Reading a nanobody interface on DUF3791, one replacement at a time

The target is a DUF3791 domain-containing protein from Bacteria, and the chain studied here may be one domain of a larger protein. DUF stands for "domain of unknown function", so we treat the target simply as a surface to be recognised. Everything below, structures and outcomes alike, is computed; nothing has been measured at the bench.

Target sequence: MDKKLIRYTVACVNEFAANKSLTEKQAFYYLCNHGAMDFLVEFYDVEHTLSFEDAINDLTLVSQQNGGKIQ

The site lies mostly on helices. The target residues that matter are F39, E42, F43, D45, V46, E47, T49, D54, D58, L61, V62, Q65 and N66, with L50 in a loop. Two features stand out. There is a greasy strip, made of F39, F43, V46, L50, L61 and V62, and there are many acids around it: E42, D45, E47, D54 and D58. Q65 adds a polar, uncharged spot.

The binder is a nanobody, a single antibody domain that recognises its target mainly through three loops, CDR1 to CDR3. Its residues are numbered here straight along the chain, not by an antibody scheme.

Starting design: EVQLVESGGGLVQPGGSLRLSCVGSGRGFSDAIVGWYRQAPGQEPEFLARISYYGRTSYADSVKGRFTISRDLAKSTVYLQMDYLKPEDTAVYYCNALLRGGGGEAWGQGTQVTVSS

Predicted complex (target, then binder):
Amino acid sequence: MDKKLIRYTVACVNEFAANKSLTEKQAFYYLCNHGAMDFLVEFYDVEHTLSFEDAINDLTLVSQQNGGKIQ
Amino acid sequence: EVQLVESGGGLVQPGGSLRLSCVGSGRGFSDAIVGWYRQAPGQEPEFLARISYYGRTSYADSVKGRFTISRDLAKSTVYLQMDYLKPEDTAVYYCNALLRGGGGEAWGQGTQVTVSS
């Protein structure tokens, strides 16, 4: 796995956790369970060019599309 | 701002094929990430496939090899080709657009697919 991808993924999990008032572990499990981690990895080329605010919005929406309840 | 209209649903026998279309209008569709979901009565929506504005695709394991997502930017249309349809594919199929620049998302109203055995 590319080091840039890993760093970006960790940063997004941490930013999502802060934004949603979750622990980093809670955020990671939530994103994985609702397909958002797969989305982030598969669409890295798009997502890493965005601000963290926009990336978190995408992760929120993708999670909700897959049954997630966090807004 | 962005509106999506699905079409191409209908009644088909098991083993048959259908092609769904999602026509987008409005600013932002051309660079949106577009996906297909389905929902059977009493079920949560199920992700099927997603395509980026530059053509990268992703598929749920449940449909990989049977469904193909594609995009014609000139026609503002995303397609879902569904082959080898089974009764369990019976659902309302929705397209979804994930908009850039904080534009949120748009959903179509859905198109019914019924696979009768």

In the starting model, the binder's I33 (CDR1) sits against the target's F39, F43 and V46. From CDR2, R50 and S52 lie on the phenylalanines, Y53 and Y54 cover V46, R56 forms a salt bridge with D45, and S58 hydrogen-bonds to E42. From CDR3, N96 hydrogen-bonds to Q65, L98 packs against F39 and L61, R100 forms salt bridges with E47 and D58, and E105 meets L61 and Q65. Two framework residues, Y37 and W107, also rest on Q65. Each design below changes one binder residue of the current lead, which at first is this starting design.

The first design carries E105→D, in CDR3. The glutamate packs on the target's L61 and hydrogen-bonds to Q65. Predicted binding is unchanged, and the current lead stays as it is. The aspartate keeps the hydrogen bond to Q65 but no longer packs on L61, probably because it is one carbon shorter. That packing seems to matter little to the prediction.

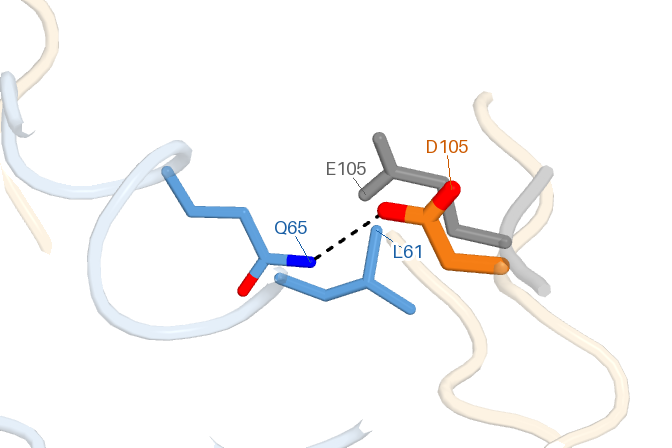
Close-up of E105→D, with the old side chain in gray, the new one in orange and the target's L61 and Q65 in blue. Only one of the repeated predictions is pictured each time, with dashes for its possible hydrogen bonds; the discussion ignores those that don't recur across predictions.

Next comes R100→N, also in CDR3. In the current lead this arginine makes salt bridges with two target acids, E47 and D58. The replacement is predicted to be harmful, so it is set aside. The model does not settle on a trustworthy placement for this design, so there are no new contacts to read. A plausible reason is size: asparagine is much smaller than arginine and may leave this part of the interface poorly filled.

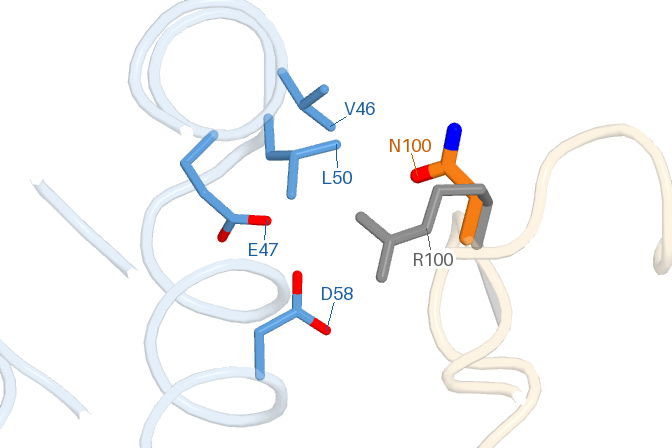
Close-up of R100→N, with the variant laid onto the earlier design's pose and the target's V46, E47, L50 and D58 shown.

The third design has R56→K, in CDR2, where the arginine forms a salt bridge with the target's D45. This one is predicted to be harmless, neither gaining nor losing, and the lead does not change. The lysine shifts its attention to E42, packing on it and hydrogen-bonding to its backbone. Both side chains are long and positively charged, which likely explains why an acidic neighbourhood tolerates either.

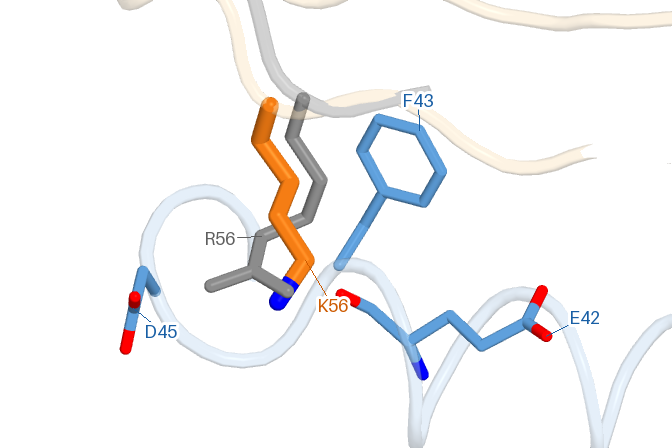
Close-up of R56→K, with the target's E42, F43 and D45 shown.

Attention now moves to N96→Q, in CDR3. The asparagine hydrogen-bonds to the target's Q65. The modelled interaction gets weaker, and the lead is kept. The pose is too uncertain to say where the glutamine goes. Since it carries the same chemical group on a longer chain, the likely problem is the extra length.

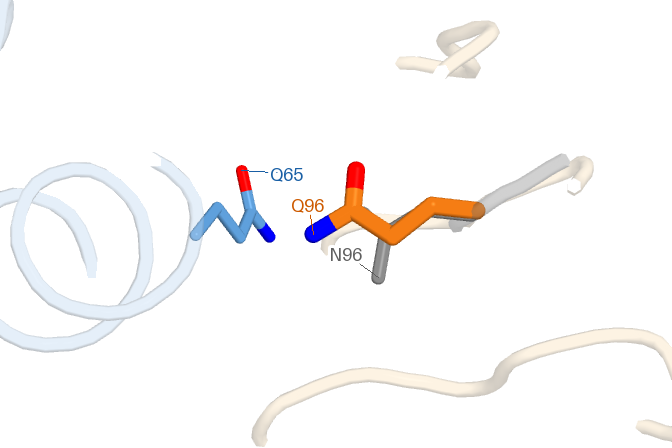
Close-up of N96→Q, with the variant laid onto the earlier design's pose and the target's Q65 shown.

The same position is tried again with N96→L, which exchanges a polar side chain for a greasy one of similar size. Again the starting point is the hydrogen bond to the target's Q65. This is a poorer predicted binder than the current lead, which stands. No reliable pose comes out, but leucine's side chain cannot hydrogen-bond, so losing that link to Q65 is a reasonable suspect.

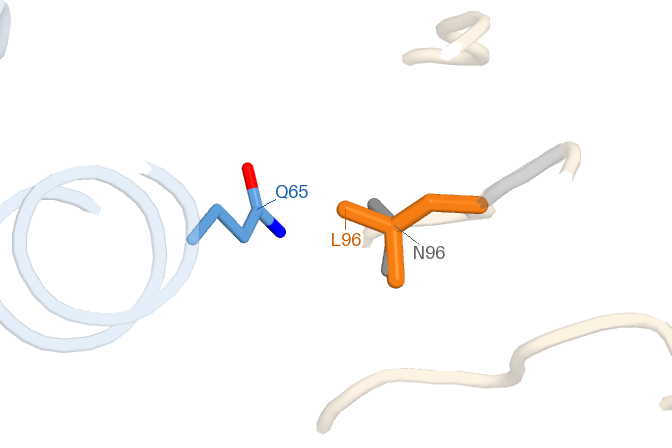
Close-up of N96→L, with the variant laid onto the earlier design's pose and the target's Q65 shown.

The next design brings Y54→D, in CDR2. The tyrosine packs on the target's V46, and D45 is close by. The predicted effect is negative, and the replacement is dropped. The model offers no dependable placement for it. Aspartate puts a negative charge near the target's own acids, and repulsion between like charges probably contributes.

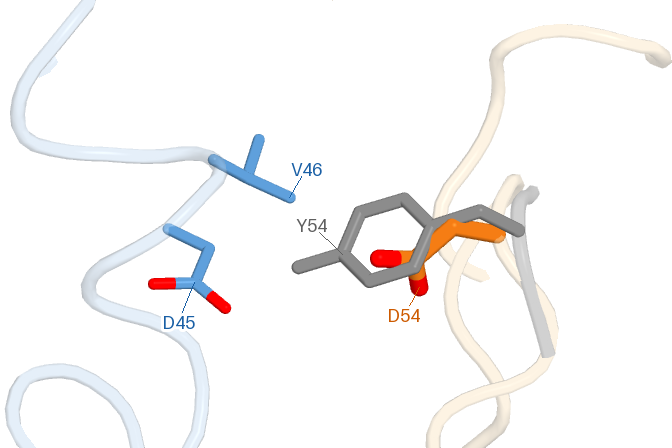
Close-up of Y54→D, with the variant laid onto the earlier design's pose and the target's D45 and V46 shown.

G104→E follows, in CDR3. Glycine has no side chain beyond a hydrogen, and here it makes only slight contact with the target's L61. Predicted binding is reduced, so the lead carries on without this change. The resulting pose cannot be relied on. Glutamate is both bulky and charged next to a greasy leucine, and either property could be to blame.

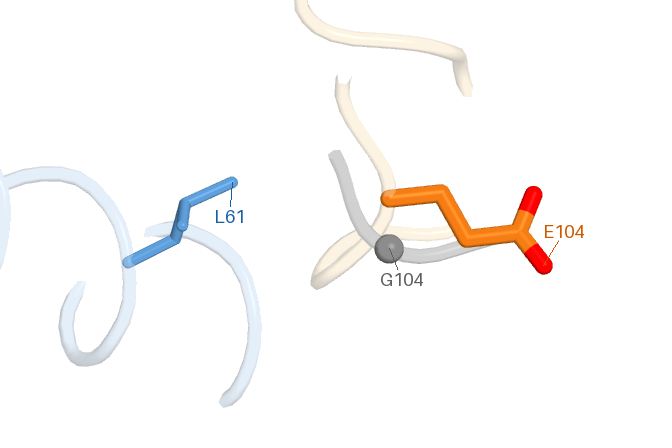
Close-up of G104→E, with the target's L61 shown.

Position 54 returns with Y54→K. As before, the tyrosine being replaced covers the target's V46. This time the predicted effect is positive, and the design becomes the current lead. The lysine itself only brushes D45, while the neighbouring R56 now also packs on F43. A positive charge suits a site this acidic, which may be part of the reason; the contacts made by the lysine alone look too thin to account for the gain.

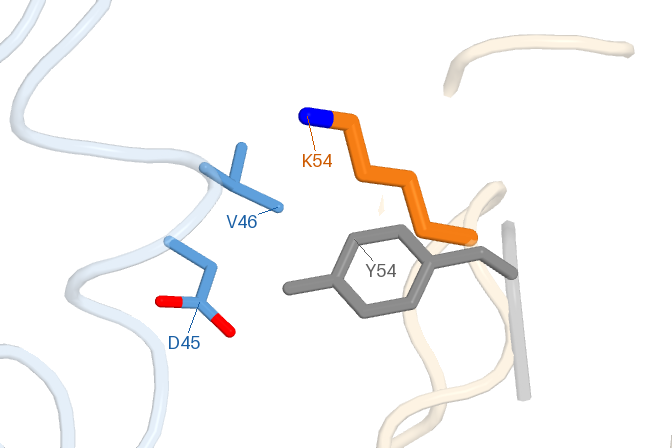
Close-up of Y54→K, with the target's D45 and V46 shown.

With K54 in place, the next design takes up G104→V in CDR3, where glycine still lies lightly near the target's L61. It turns out to be a poorer predicted binder, and the lead remains as it was. Once more the pose is not settled. Valine is uncharged and greasy, so a clash of character with L61 is not the obvious explanation; added bulk where there was none is the likelier one.

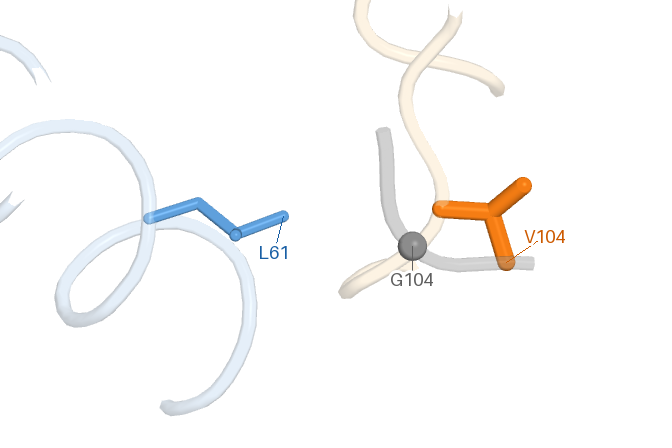
Close-up of G104→V, with the target's L61 shown.

Now R56→T, in CDR2. In the current lead the arginine does three things: it hydrogen-bonds to the backbone of the target's E42, packs on F43 and forms a salt bridge with D45. Predicted binding is improved, and T56 is carried forward. The threonine still packs on F43 and holds D45 by a hydrogen bond in place of the salt bridge. Next door, K54 gains a hydrogen bond to the backbone of D45. Perhaps the smaller side chain leaves the lysine more freedom to reach it.

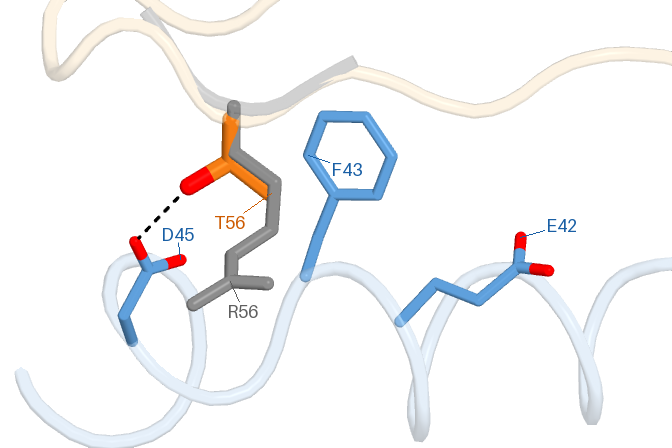
Close-up of R56→T, with the target's E42, F43 and D45 shown.

The following design has N96→D, in CDR3, a swap between side chains of nearly equal size. The asparagine's partner is the target's Q65. The replacement is predicted to be strongly harmful, and the lead is untouched. Yet the aspartate keeps a hydrogen bond to Q65, so the listed contacts do not explain the loss. The new negative charge, facing a target rich in acids, is a sensible guess.

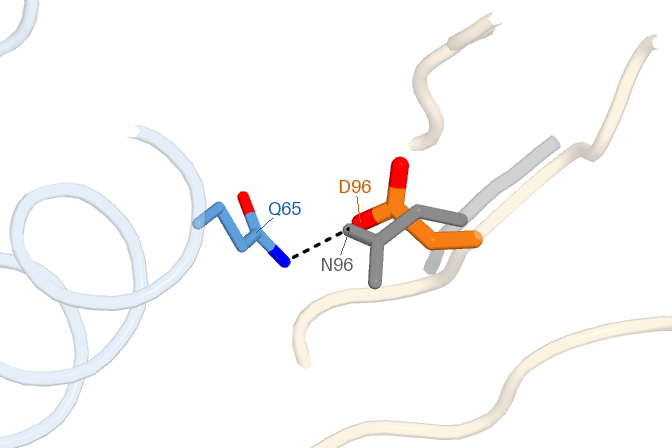
Close-up of N96→D, with the target's Q65 shown.

L98→I is a gentle change in CDR3, between two greasy side chains of the same size but different shape. The leucine packs on the target's F39 and L61. Here the modelled interaction is neither stronger nor weaker, and the lead stays. The isoleucine lies loosely against D58, L61, V62 and Q65, while the framework residue Y37 picks up a hydrogen bond to the target's N66. The similar greasy character probably keeps the balance level.

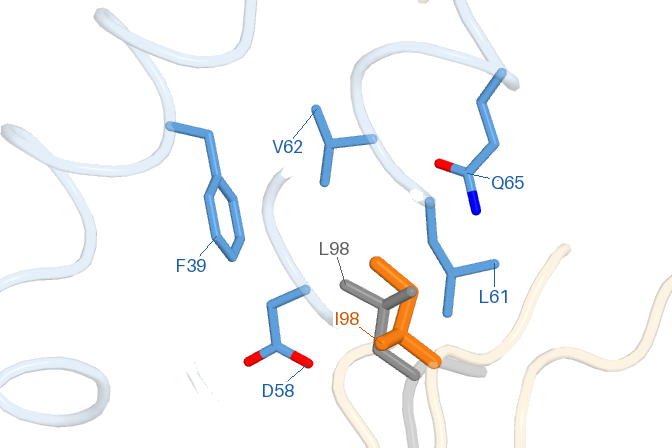
Close-up of L98→I, with the target's F39, D58, L61, V62 and Q65 shown.

The next design places G101→E in CDR3. This glycine just grazes the target's D54. The effect is negative and large by prediction, and the change is discarded. The model gives no firm pose. A glutamate beside an aspartate sets two negative charges close together, which is the simplest likely reason, though its added bulk cannot be ruled out.

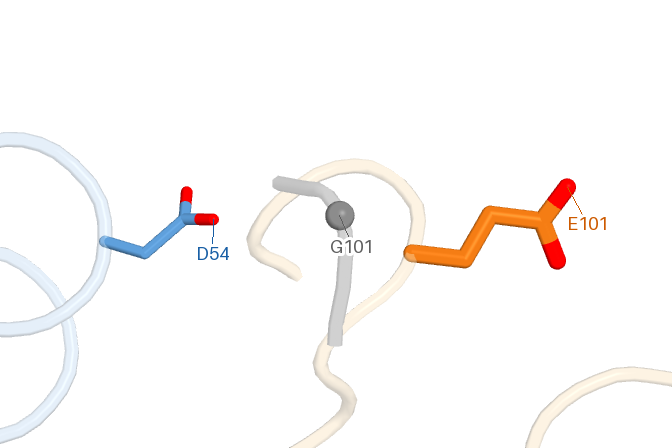
Close-up of G101→E, with the variant laid onto the earlier design's pose and the target's D54 shown.

In CDR2, S52→G strips away a small side chain that packs on the target's F43. Predicted binding is sharply reduced, and S52 stays in the lead. The glycine keeps only a faint touch on F43. Lost packing on that ring is the probable cause, although a drop this large from so small a side chain suggests that the contacts may not tell the whole story.

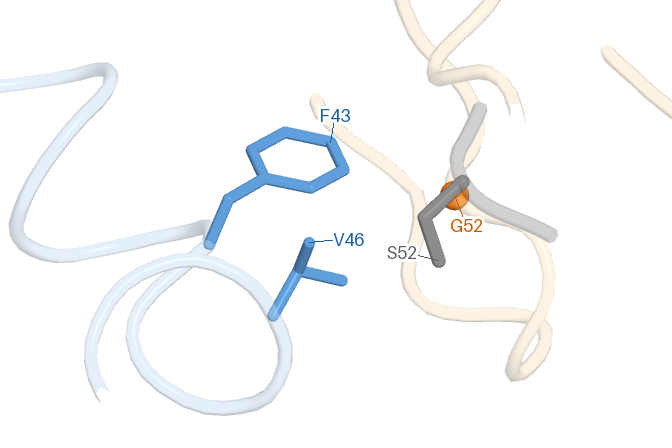
Close-up of S52→G, with the target's F43 and V46 shown.

Y53→R, also in CDR2, replaces a tyrosine that packs on the target's V46. It makes a poorer predicted binder, so the lead keeps its tyrosine. The arginine finds no lasting partner on the target, and K54 loses its hydrogen bond to the backbone of D45. A charged side chain is a likely mismatch for greasy V46, even in a site that is acidic overall.

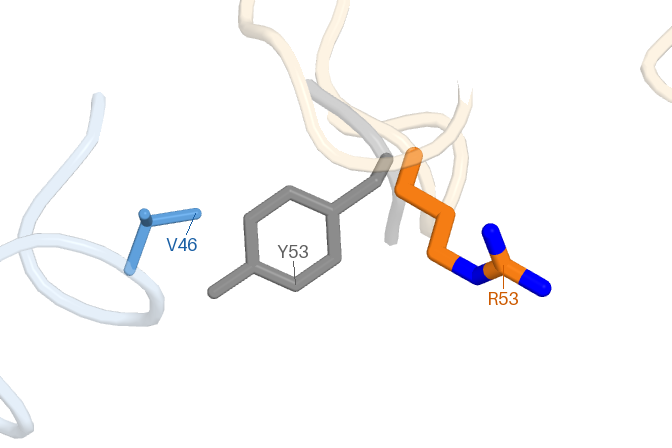
Close-up of Y53→R, with the target's V46 shown.

The design after that has R50→I, again in CDR2. The arginine lies across the target's F39 and F43. This is predicted to be very harmful, and the lead is unchanged. The pose is not dependable. It might seem that a greasy residue should suit two phenylalanines, but isoleucine is shorter and has no positive charge, and one or both of those losses probably matter.

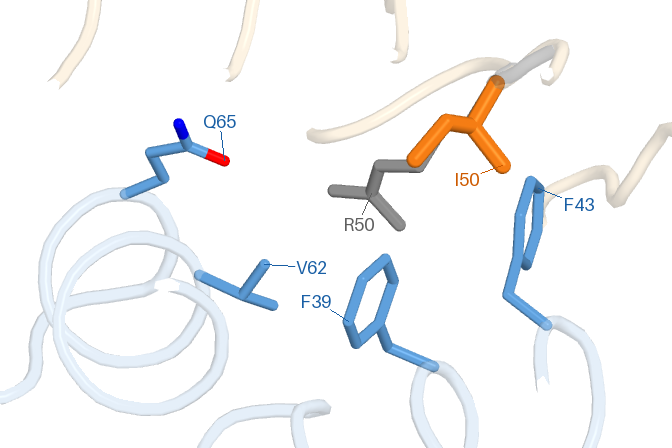
Close-up of R50→I, with the variant laid onto the earlier design's pose and the target's F39, F43, V62 and Q65 shown.

Position 100 in CDR3 comes back with R100→H. In the current lead the arginine has salt bridges with the target's E47 and D58 and packs on L50. The modelled interaction gets stronger, and the design takes over as the lead. The histidine packs on L50 and D54 and hydrogen-bonds to D58, while the backbone of G101 gains a hydrogen bond to D54. The salt bridges are gone, so they are evidently not essential to the prediction. A flat ring that can both pack and hydrogen-bond may suit this mixed patch.

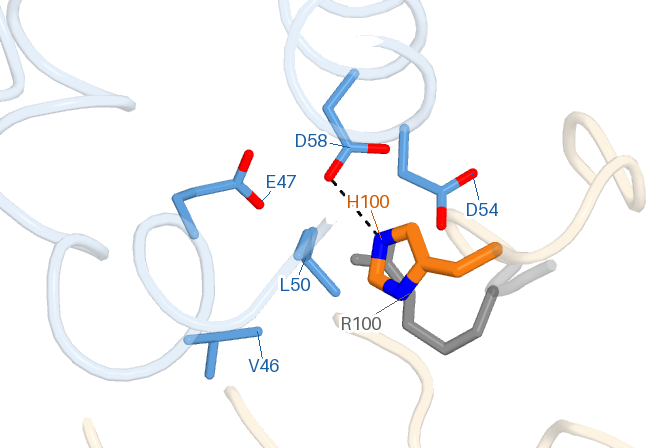
Close-up of R100→H, with the target's V46, E47, L50, D54 and D58 shown.

That last lead is the best design overall. It differs from the start by Y54→K, R56→T and R100→H, and it is a far better predicted binder than the starting design.

Final design: EVQLVESGGGLVQPGGSLRLSCVGSGRGFSDAIVGWYRQAPGQEPEFLARISYKGTTSYADSVKGRFTISRDLAKSTVYLQMDYLKPEDTAVYYCNALLHGGGGEAWGQGTQVTVSS

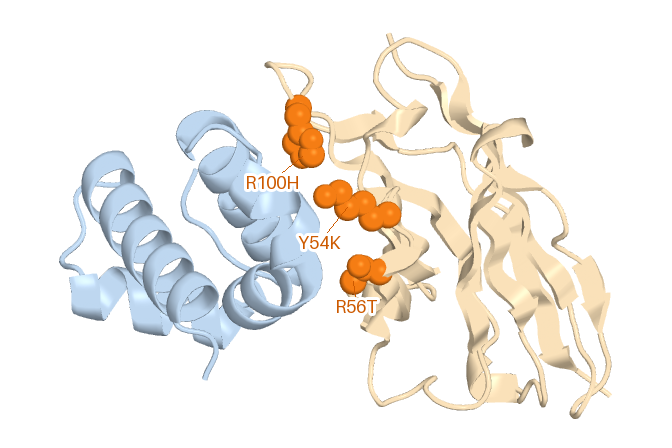
The whole final complex, with the target in pale blue, the binder in pale orange, and the side chains that differ from the start as orange spheres.

What does this target want from a binder? The predictions favor a greasy and aromatic core ringed by well-chosen polar groups. In CDR2, position 53 favors tyrosine on V46 over arginine. Position 52 favors serine over glycine against F43, and position 50 favors arginine over isoleucine across F39 and F43. Position 54 favors lysine, with tyrosine behind it and aspartate a poor choice. At position 56 a long positive side chain is acceptable, but threonine looks better when lysine is at 54; it was not tried beside the original tyrosine.

In CDR3, position 96 favors asparagine facing Q65: a longer, a greasy and an acidic substitute all lose. Position 98 accepts leucine or isoleucine. Position 100 favors histidine, with arginine next and small asparagine worse, though asparagine was tried only in the starting design. Position 105 tolerates either acid, so a negative charge is not excluded everywhere. Glycine is favored at 104, where both larger residues lose, and at 101, where only glutamate was tried. I33, Y37, S58 and W107 also line the modelled interface, but they were never changed, so their importance remains open.

The main things to avoid are new acids facing the target's own acids, bulk at the CDR3 glycines, and the assumption that a salt bridge always beats a smaller or flatter side chain that fits.